The starting design is a 64-residue minibinder, a leading loop followed by two helices, that lies across a mostly loop-built patch of a ricin B lectin domain-containing protein from Rhizopogon. Every structure and binding outcome here is a computed prediction, and none has been measured.

Target: MSEFPEEKAYYIQNSKETSRIASVYVSKGKPFYAQPKSDNFFQKFNLKYIDKSKGLCIITESITQDSAGLPFVQANAPVLGMQIPQEWTFKQTAIGHYSIGMFSNKIEYVWDLSRQSEDDHKIVIKPNTHQELQSWTFVESNL

Starting design: LNTEGMPYNLSKLTVEQMKILVDERTDAIDEYIKENPDVSEETKEQADATINNILVLIEEIEKQ

The two are predicted to dock like this:
Amino acid sequence: MSEFPEEKAYYIQNSKETSRIASVYVSKGKPFYAQPKSDNFFQKFNLKYIDKSKGLCIITESITQDSAGLPFVQANAPVLGMQIPQEWTFKQTAIGHYSIGMFSNKIEYVWDLSRQSEDDHKIVIKPNTHQELQSWTFVESNL
Amino acid sequence: LNTEGMPYNLSKLTVEQMKILVDERTDAIDEYIKENPDVSEETKEQADATINNILVLIEEIEKQ
């Protein structure tokens, strides 16, 4: 219970690059990016638990109603804004910090802040290697 | 049904939701391949297989 965030609206902040907040585009089918906090971005995500005791959750942006999803399960697949919600599992990586992921074929894939260049802040999935770029905080949107 | 690599619980979706899922996944896969020209043939085949698994299920349900 106390290990997982309540069902509220949050900014999803990267644990290592703390100025980077998960963001969606207006149209569905586009990657999530980690952007600076801004009123110009859609950055407020509602959590809805399927099973809170297991951290199993649906993640949906409050305004656009884009749900976090995947085109397929493979390393470097982008987290996309989709109409059909996908189930994600939260795991605590430290007090107040979480991985967001799922299992496929015994491999855990987690949200990872992709850094191909200074301008490429796409959120992708990768095998869990317990890196701080694979860890996130849920910051209440009324901070 | 091969559900490995399937990030969605198909048993909880209606046929209409499955059709939406097929459309949006197809578009997402096409965009990914366009942006990643070095993607392997195996990856393309796995992506196609996830779509075909959903289509087979839709077809099976609609035949009943």
């Amino acid at each position: 219970m106390s290990e997982f965030p309540e069902e509220k609206a949050y900014y999803i902040q990267n644990s290592k690059e703390t100025s980077r907040i998960a963001s969606v585009y207006v149209s569905k089918g586009k990657p999530f990016y980690a952007q600076p906090k801004s009123d110009n971005f859609f950055q407020k995500f509602n959590l809805k638990y399927i099973d809170k005791s297991k951290g199993l959750c649906i993640i949906t942006e409050s305004i656009t109603q884009d749900s976090a999803g995947l085109p397929f399960v493979q390393a470097n697949a982008p987290v996309l804004g989709m109409q059909i919600p996908q189930e994600w599992t939260f795991k605590q990586t430290a007090i107040g910090h979480y991985s967001i992921g799922m299992f496929s074929n015994k491999i855990e894939y987690v949200w990872d802040l992709s850094r191909q260049s200074e301008d490429d802040h796409k959120i992708v999935i990768k095998p869990n290697t317990h890196q701080e770029l694979q860890s996130w905080t849920f910051v209440e949107s009324n901070l | 049904l091969n559900t490995e690599g399937m990030p969605y619980n198909l048993s909880k979706l209606t046929v209409e939701q499955m059709k939406i899922l097929v459309d949006e996944r197809t578009d997402a896969i096409d965009e990914y391949i366009k942006e990643n020209p070095d993607v392997s043939e195996e990856t393309k085949e796995q992506a196609d297989a996830t779509i075909n698994n959903i289509l087979v299920l839709i077809e099976e349900i609609e035949k009943q």

The binder's loop reaches the target's S104 and N105 through G5 and E4, while its P7 and Y8 lie against the target around Q86. Helix 1 gathers Q17, I20 and L21 around target I84, hydrogen-bonds to the target backbone through E24 and R25, covers target P71 and F72 with A28, I29 and Y32, and pairs E35 with target K122. From helix 2, T43 meets target Q74 and A47 meets F72. Each round makes changes in the binder and compares the result with the current lead, initially this design.

If you make R25E and E35V, predicted binding drops sharply. In helix 1, R25 donates a hydrogen bond to the backbone of target P71, which glutamate cannot do, and valine cannot replace the salt bridge from E35 to target K122. Either loss could matter, but the variant has no reliable pose to inspect.

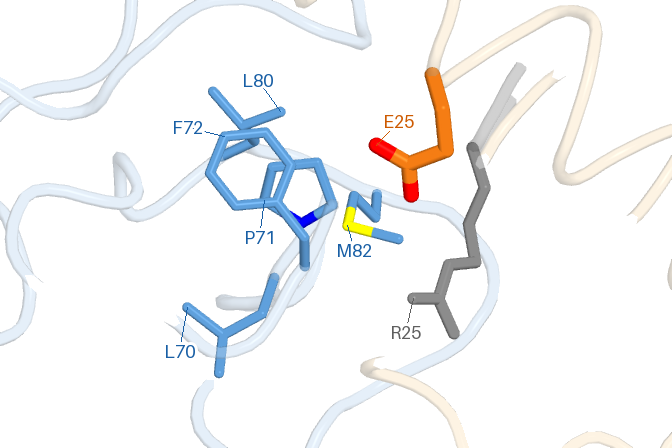
R25E beside target L70, P71, F72 and M82, with the old side chain gray, the new one orange and target residues blue. Here and below, any dashes link polar atoms that lie close in one sampled model; the text follows the consensus of the predictions, so the two can differ.

With Q17E and R25Y, the binder is predicted to engage the target less readily. Glutamate puts a charge where Q17 rests on the target's hydrophobic I84, and tyrosine replaces the flexible arginine that reaches the P71 backbone. No convincing pose emerges, so the two effects cannot be separated.

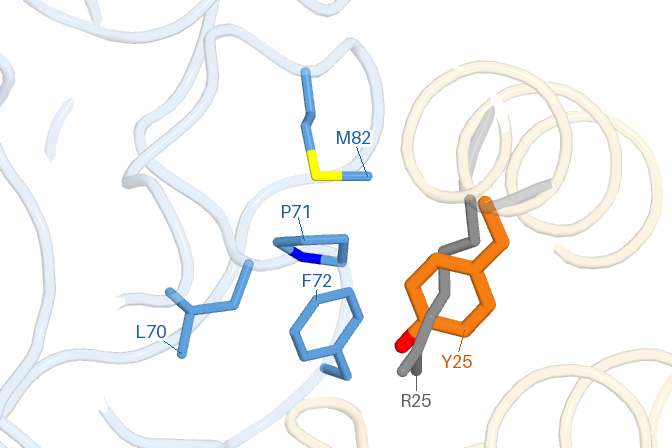
R25Y with target L70, P71, F72 and M82.

Set against the current lead, the E24A and A28L variant is far inferior in predicted binding. Alanine gives up the hydrogen bonds from E24 to the backbone of target Q83 and I84, while leucine adds bulk where A28 sits against target P71. Lost anchoring and crowding are both plausible, though the complex is too uncertain to show either.

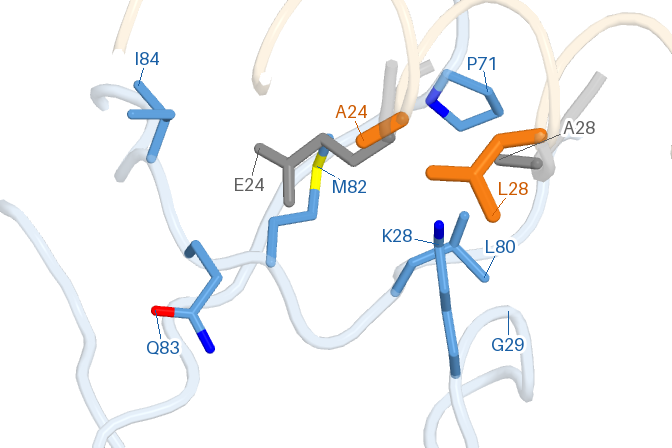
E24A and A28L among target P71, L80, M82, Q83 and I84.

Make E24M and Y32R, and modelled binding falls steeply, with no dependable pose. Methionine could lie along target M82 as E24 does, but it is a poor substitute for a carboxylate accepting backbone hydrogen bonds. Arginine, meanwhile, puts a charge in place of the ring covering target F72 and P78.

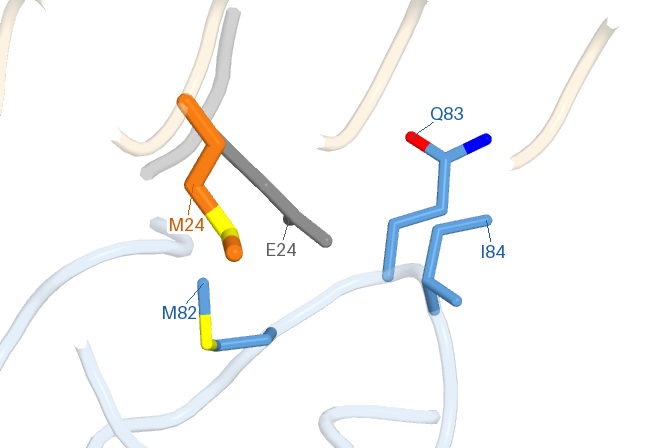
E24M near target M82, Q83 and I84, with the variant laid onto the earlier design's pose.

Carrying E4L and E35H, the binder is expected to bind less well. In the loop, L4 settles on target F72 instead of N105, and binder A47 loses its own contact with that ring. H35 finds no lasting partner, so the salt bridge to target K122 is gone. The new hydrophobic contact apparently does not cover these losses.

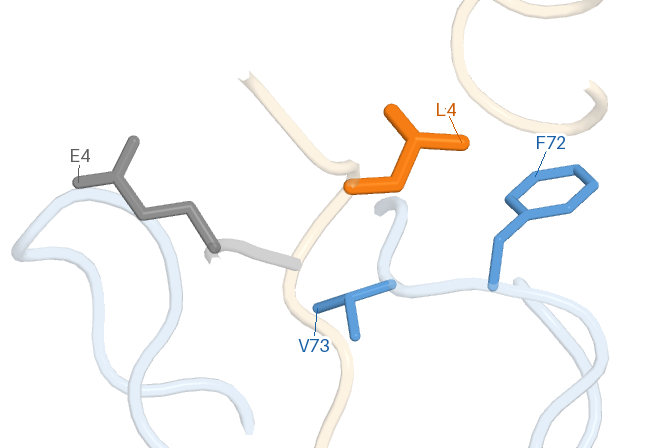
E4L by target F72 and V73, with the old binder laid onto the new pose.

The Y8I and A28L variant compares very poorly with the current lead in predicted binding. Y8 spreads its ring over target I84, P85 and Q86, a span that isoleucine probably cannot match, and leucine again enlarges the side chain facing target P71. Without a trustworthy pose, neither change can be singled out.

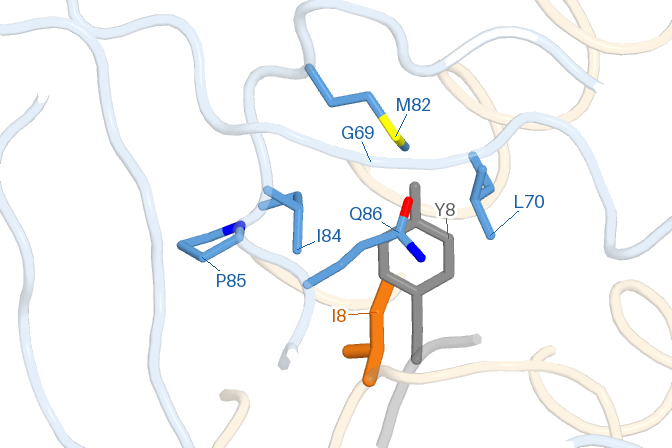
Y8I with target L70, I84, P85 and Q86.

If you introduce G5L and A28I, computed binding goes down and the placement is uncertain. G5 hydrogen-bonds through its backbone to target S104, perhaps in a conformation that leucine resists. Isoleucine is both bulkier than A28 and less comfortable in a helix. Every enlargement of position 28 so far has fared badly, though always alongside another change.

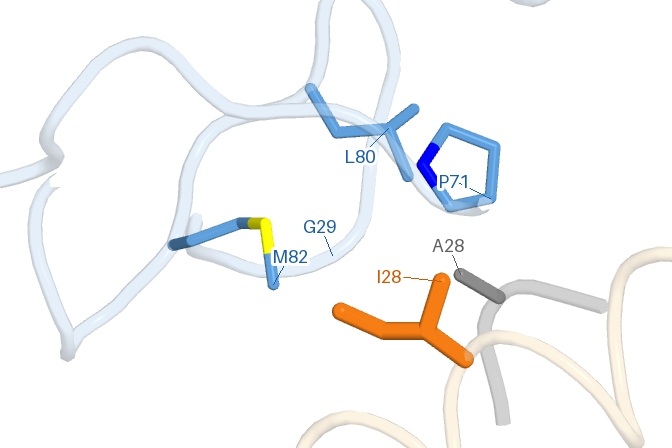
A28I facing target G29, P71, L80 and M82.

Given E31D and Q46I, the binder is predicted to bind more readily. Neither original residue has a steady target contact. Now the shorter D31 forms a salt bridge with target K30, and I46 on helix 2 just grazes target F72, V73 and Q74. Binder R25 moves its hydrogen bond from the P71 backbone to that of L70, and A28 leaves P71. The charge pair and the added hydrophobic surface may both help, and this becomes the current lead.

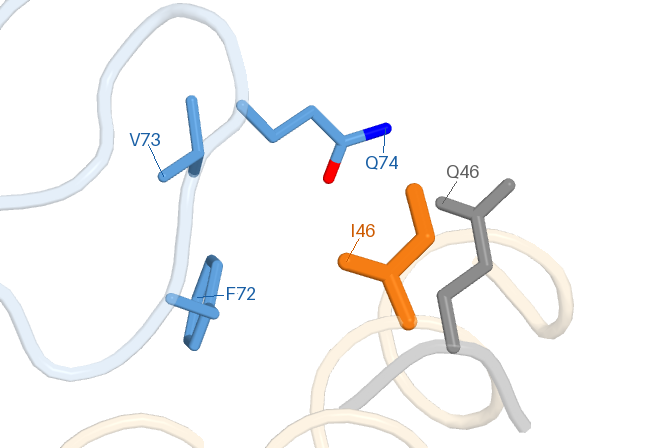
Q46I alongside target F72, V73 and Q74.

Against that lead, the L21I and R25Y variant is much weaker in predicted binding and cannot be placed with confidence. Branching close to the backbone at position 21 may spoil the fit on target I84, while tyrosine displaces an arginine that rests on target P71 and bonds to L70. Which matters more is unresolved.

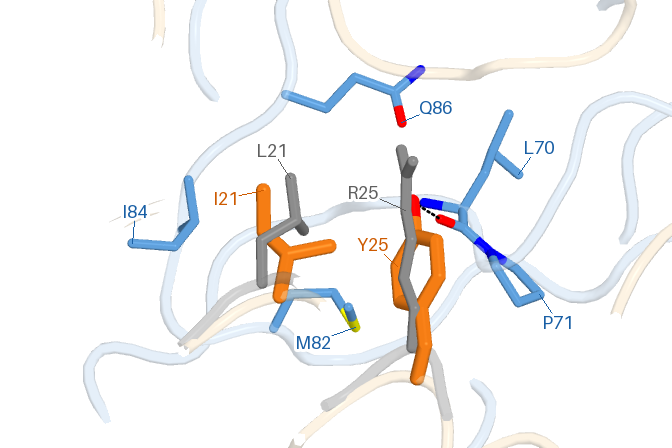
L21I and R25Y with target L70, P71, M82 and I84.

Make D27A and A47M, and expected binding goes up. Position 27 has no steady target contact either way, though alanine may stabilize helix 1. M47 keeps the contact with target F72 using a longer, pliable side chain, and binder T50 now joins it there. Fuller burial of that ring is a reasonable explanation, and both changes pass into the current lead.

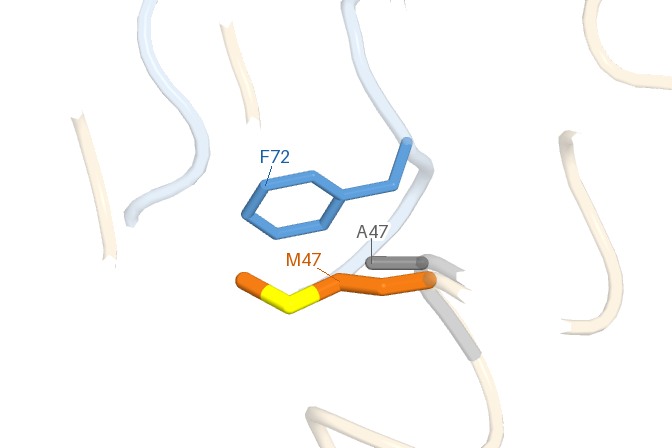
A47M against target F72.

With Y8S and T50W, the binder is predicted to bind far less readily. S8 hydrogen-bonds to target E87 in place of the tyrosine's packing on Q86, and W50 reaches target V73 as well as F72. Elsewhere, binder L13 comes off target I84 and binder I46 comes off Q74. Removing one ring may loosen the loop, or the other ring may be too large to seat well.

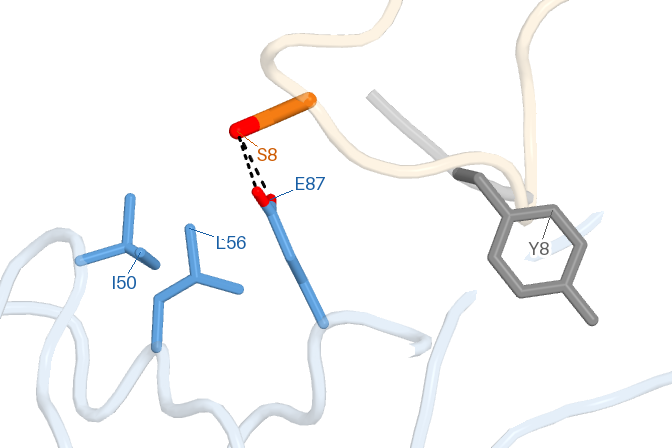
Y8S near target I50, L56 and E87, with the old binder laid onto the new pose.

The R25Y and T50F variant proves far superior to the current lead in predicted binding, and takes its place. Y25 preserves the hydrogen bond to the target's L70 backbone and the packing on P71, and adds M82. F50 covers target P71 as well as F72, so both rings meet the proline, a favorable partner for aromatics.

The pose shifts too. In the binder's loop, E4 gains a hydrogen bond to target N105, G5 pairs backbone to backbone with V73, and P7 packs on L70. Binder L13 loses target I84, E24 loses its bond to that residue's backbone, and Y32 leaves F72. Since R25Y also appeared in two losing variants, its value may depend on F50, or its earlier partners may have caused those losses.

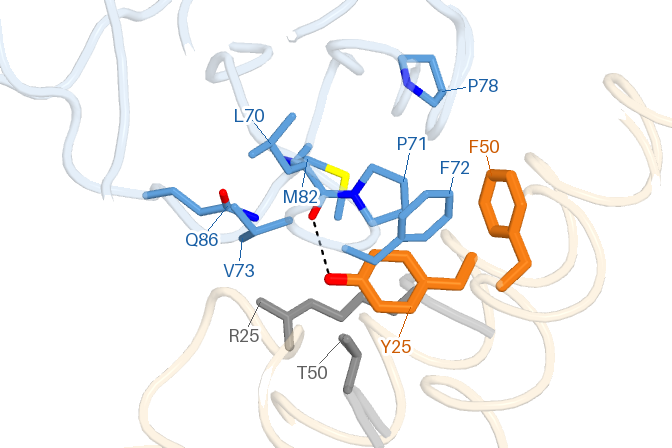
R25Y and T50F among target L70, P71, F72, V73 and M82.

If you make T43D and A49S, predicted binding stays about level, and the current lead stands. Position 43 no longer holds a steady target contact, and aspartate adds none. S49 keeps the alanine's packing on target F72 and adds a hydrogen bond to Q74, which may only repay the cost of taking these groups out of water.

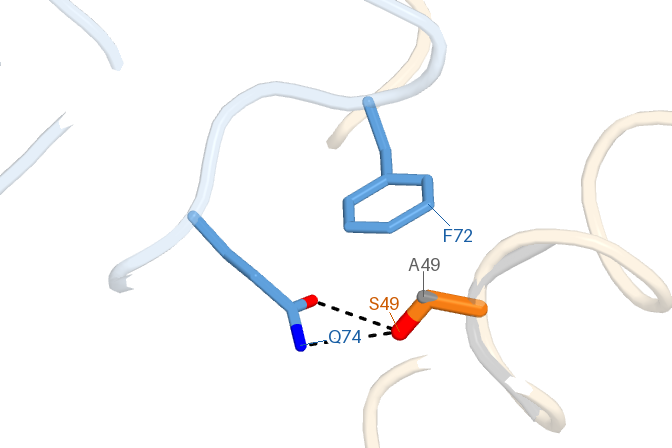
A49S next to target F72 and Q74.

Bearing E42N and A49P, the binder is modelled as binding less readily. N42 gives up a faint contact with target N76, while P49 touches both F72 and Q74. The contacts hardly explain the decline; more likely proline, lacking a backbone NH, disturbs helix 2.

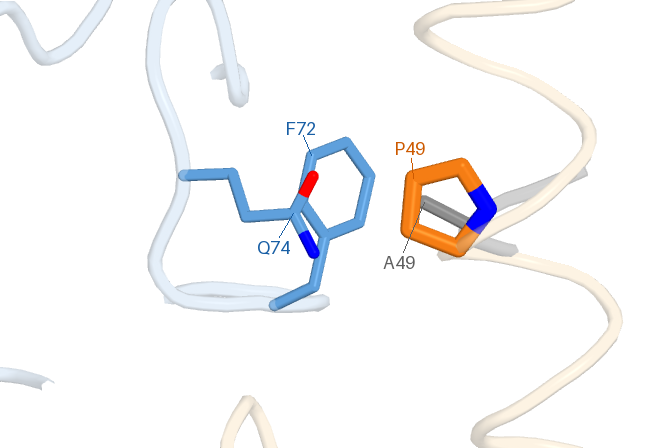
A49P next to target F72 and Q74.

Beside the current lead, the E4D and E42D variant is essentially indistinguishable in predicted binding and is not kept. D4 trades the hydrogen bond with target N105 for a backbone-mediated one with S104, and D42 lets go of target N76. Both retain their charge, and these peripheral contacts seem to tolerate small adjustments.

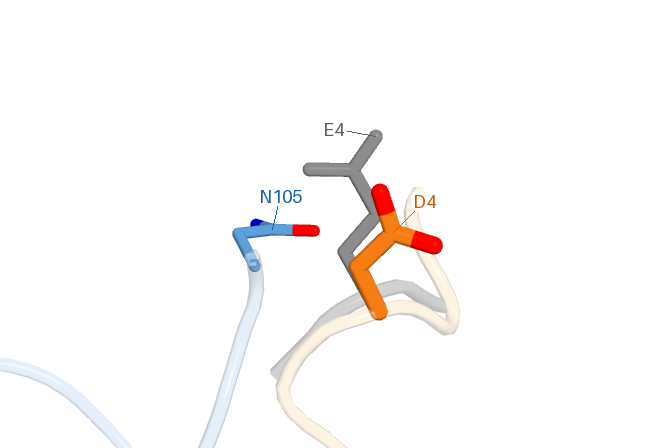
E4D near target N105.

Make E4H and L21E, and computed binding falls heavily, leaving no credible pose. Histidine replaces the glutamate bonded to target N105, and glutamate replaces the leucine resting on target I84. A charge against that hydrophobic side chain is the likelier culprit, although the pairing leaves this unproven.

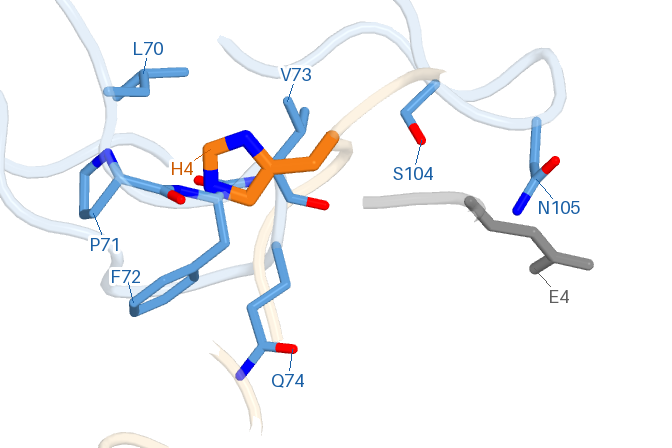
E4H near target F72, V73, S104 and N105, with the variant laid onto the earlier design's pose.

The best design is the one from round 12, carrying R25Y, D27A, E31D, Q46I, A47M and T50F. It is predicted to bind far better than the start, with a confidently modelled interface.

Final design: LNTEGMPYNLSKLTVEQMKILVDEYTAAIDDYIKENPDVSEETKEIMDAFINNILVLIEEIEKQ

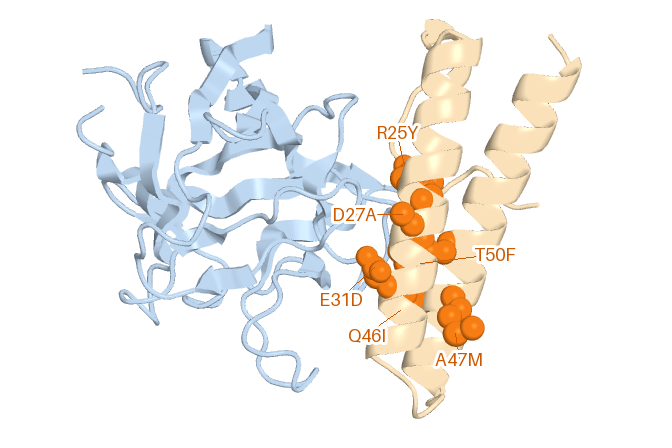
The final complex, with the target pale blue, the binder pale orange and side chains that differ from the start as orange spheres.

The predictions favor a binder that covers two hydrophobic spots on this target. Around target P71 and F72, that means aromatics at binder positions 25 and 50, supported by I46 and a small residue at 49, with N53 bonding to the P71 backbone. Around target I84, it means the packing of binder Y8, Q17, I20 and L21. Polar anchors complete the fit: an acid at binder position 24 for the target's Q83 backbone, acids at 31 and 35 for target K30 and K122, and a loop that keeps G5 and an acid at 4.

Because changes always came in pairs, the cautions are inferences. The predictions argue against bulk at binder position 28, charge facing target I84, proline within helix 2, and giving up the ring of Y8, the leucine at 21 or the acids at 24 and 35.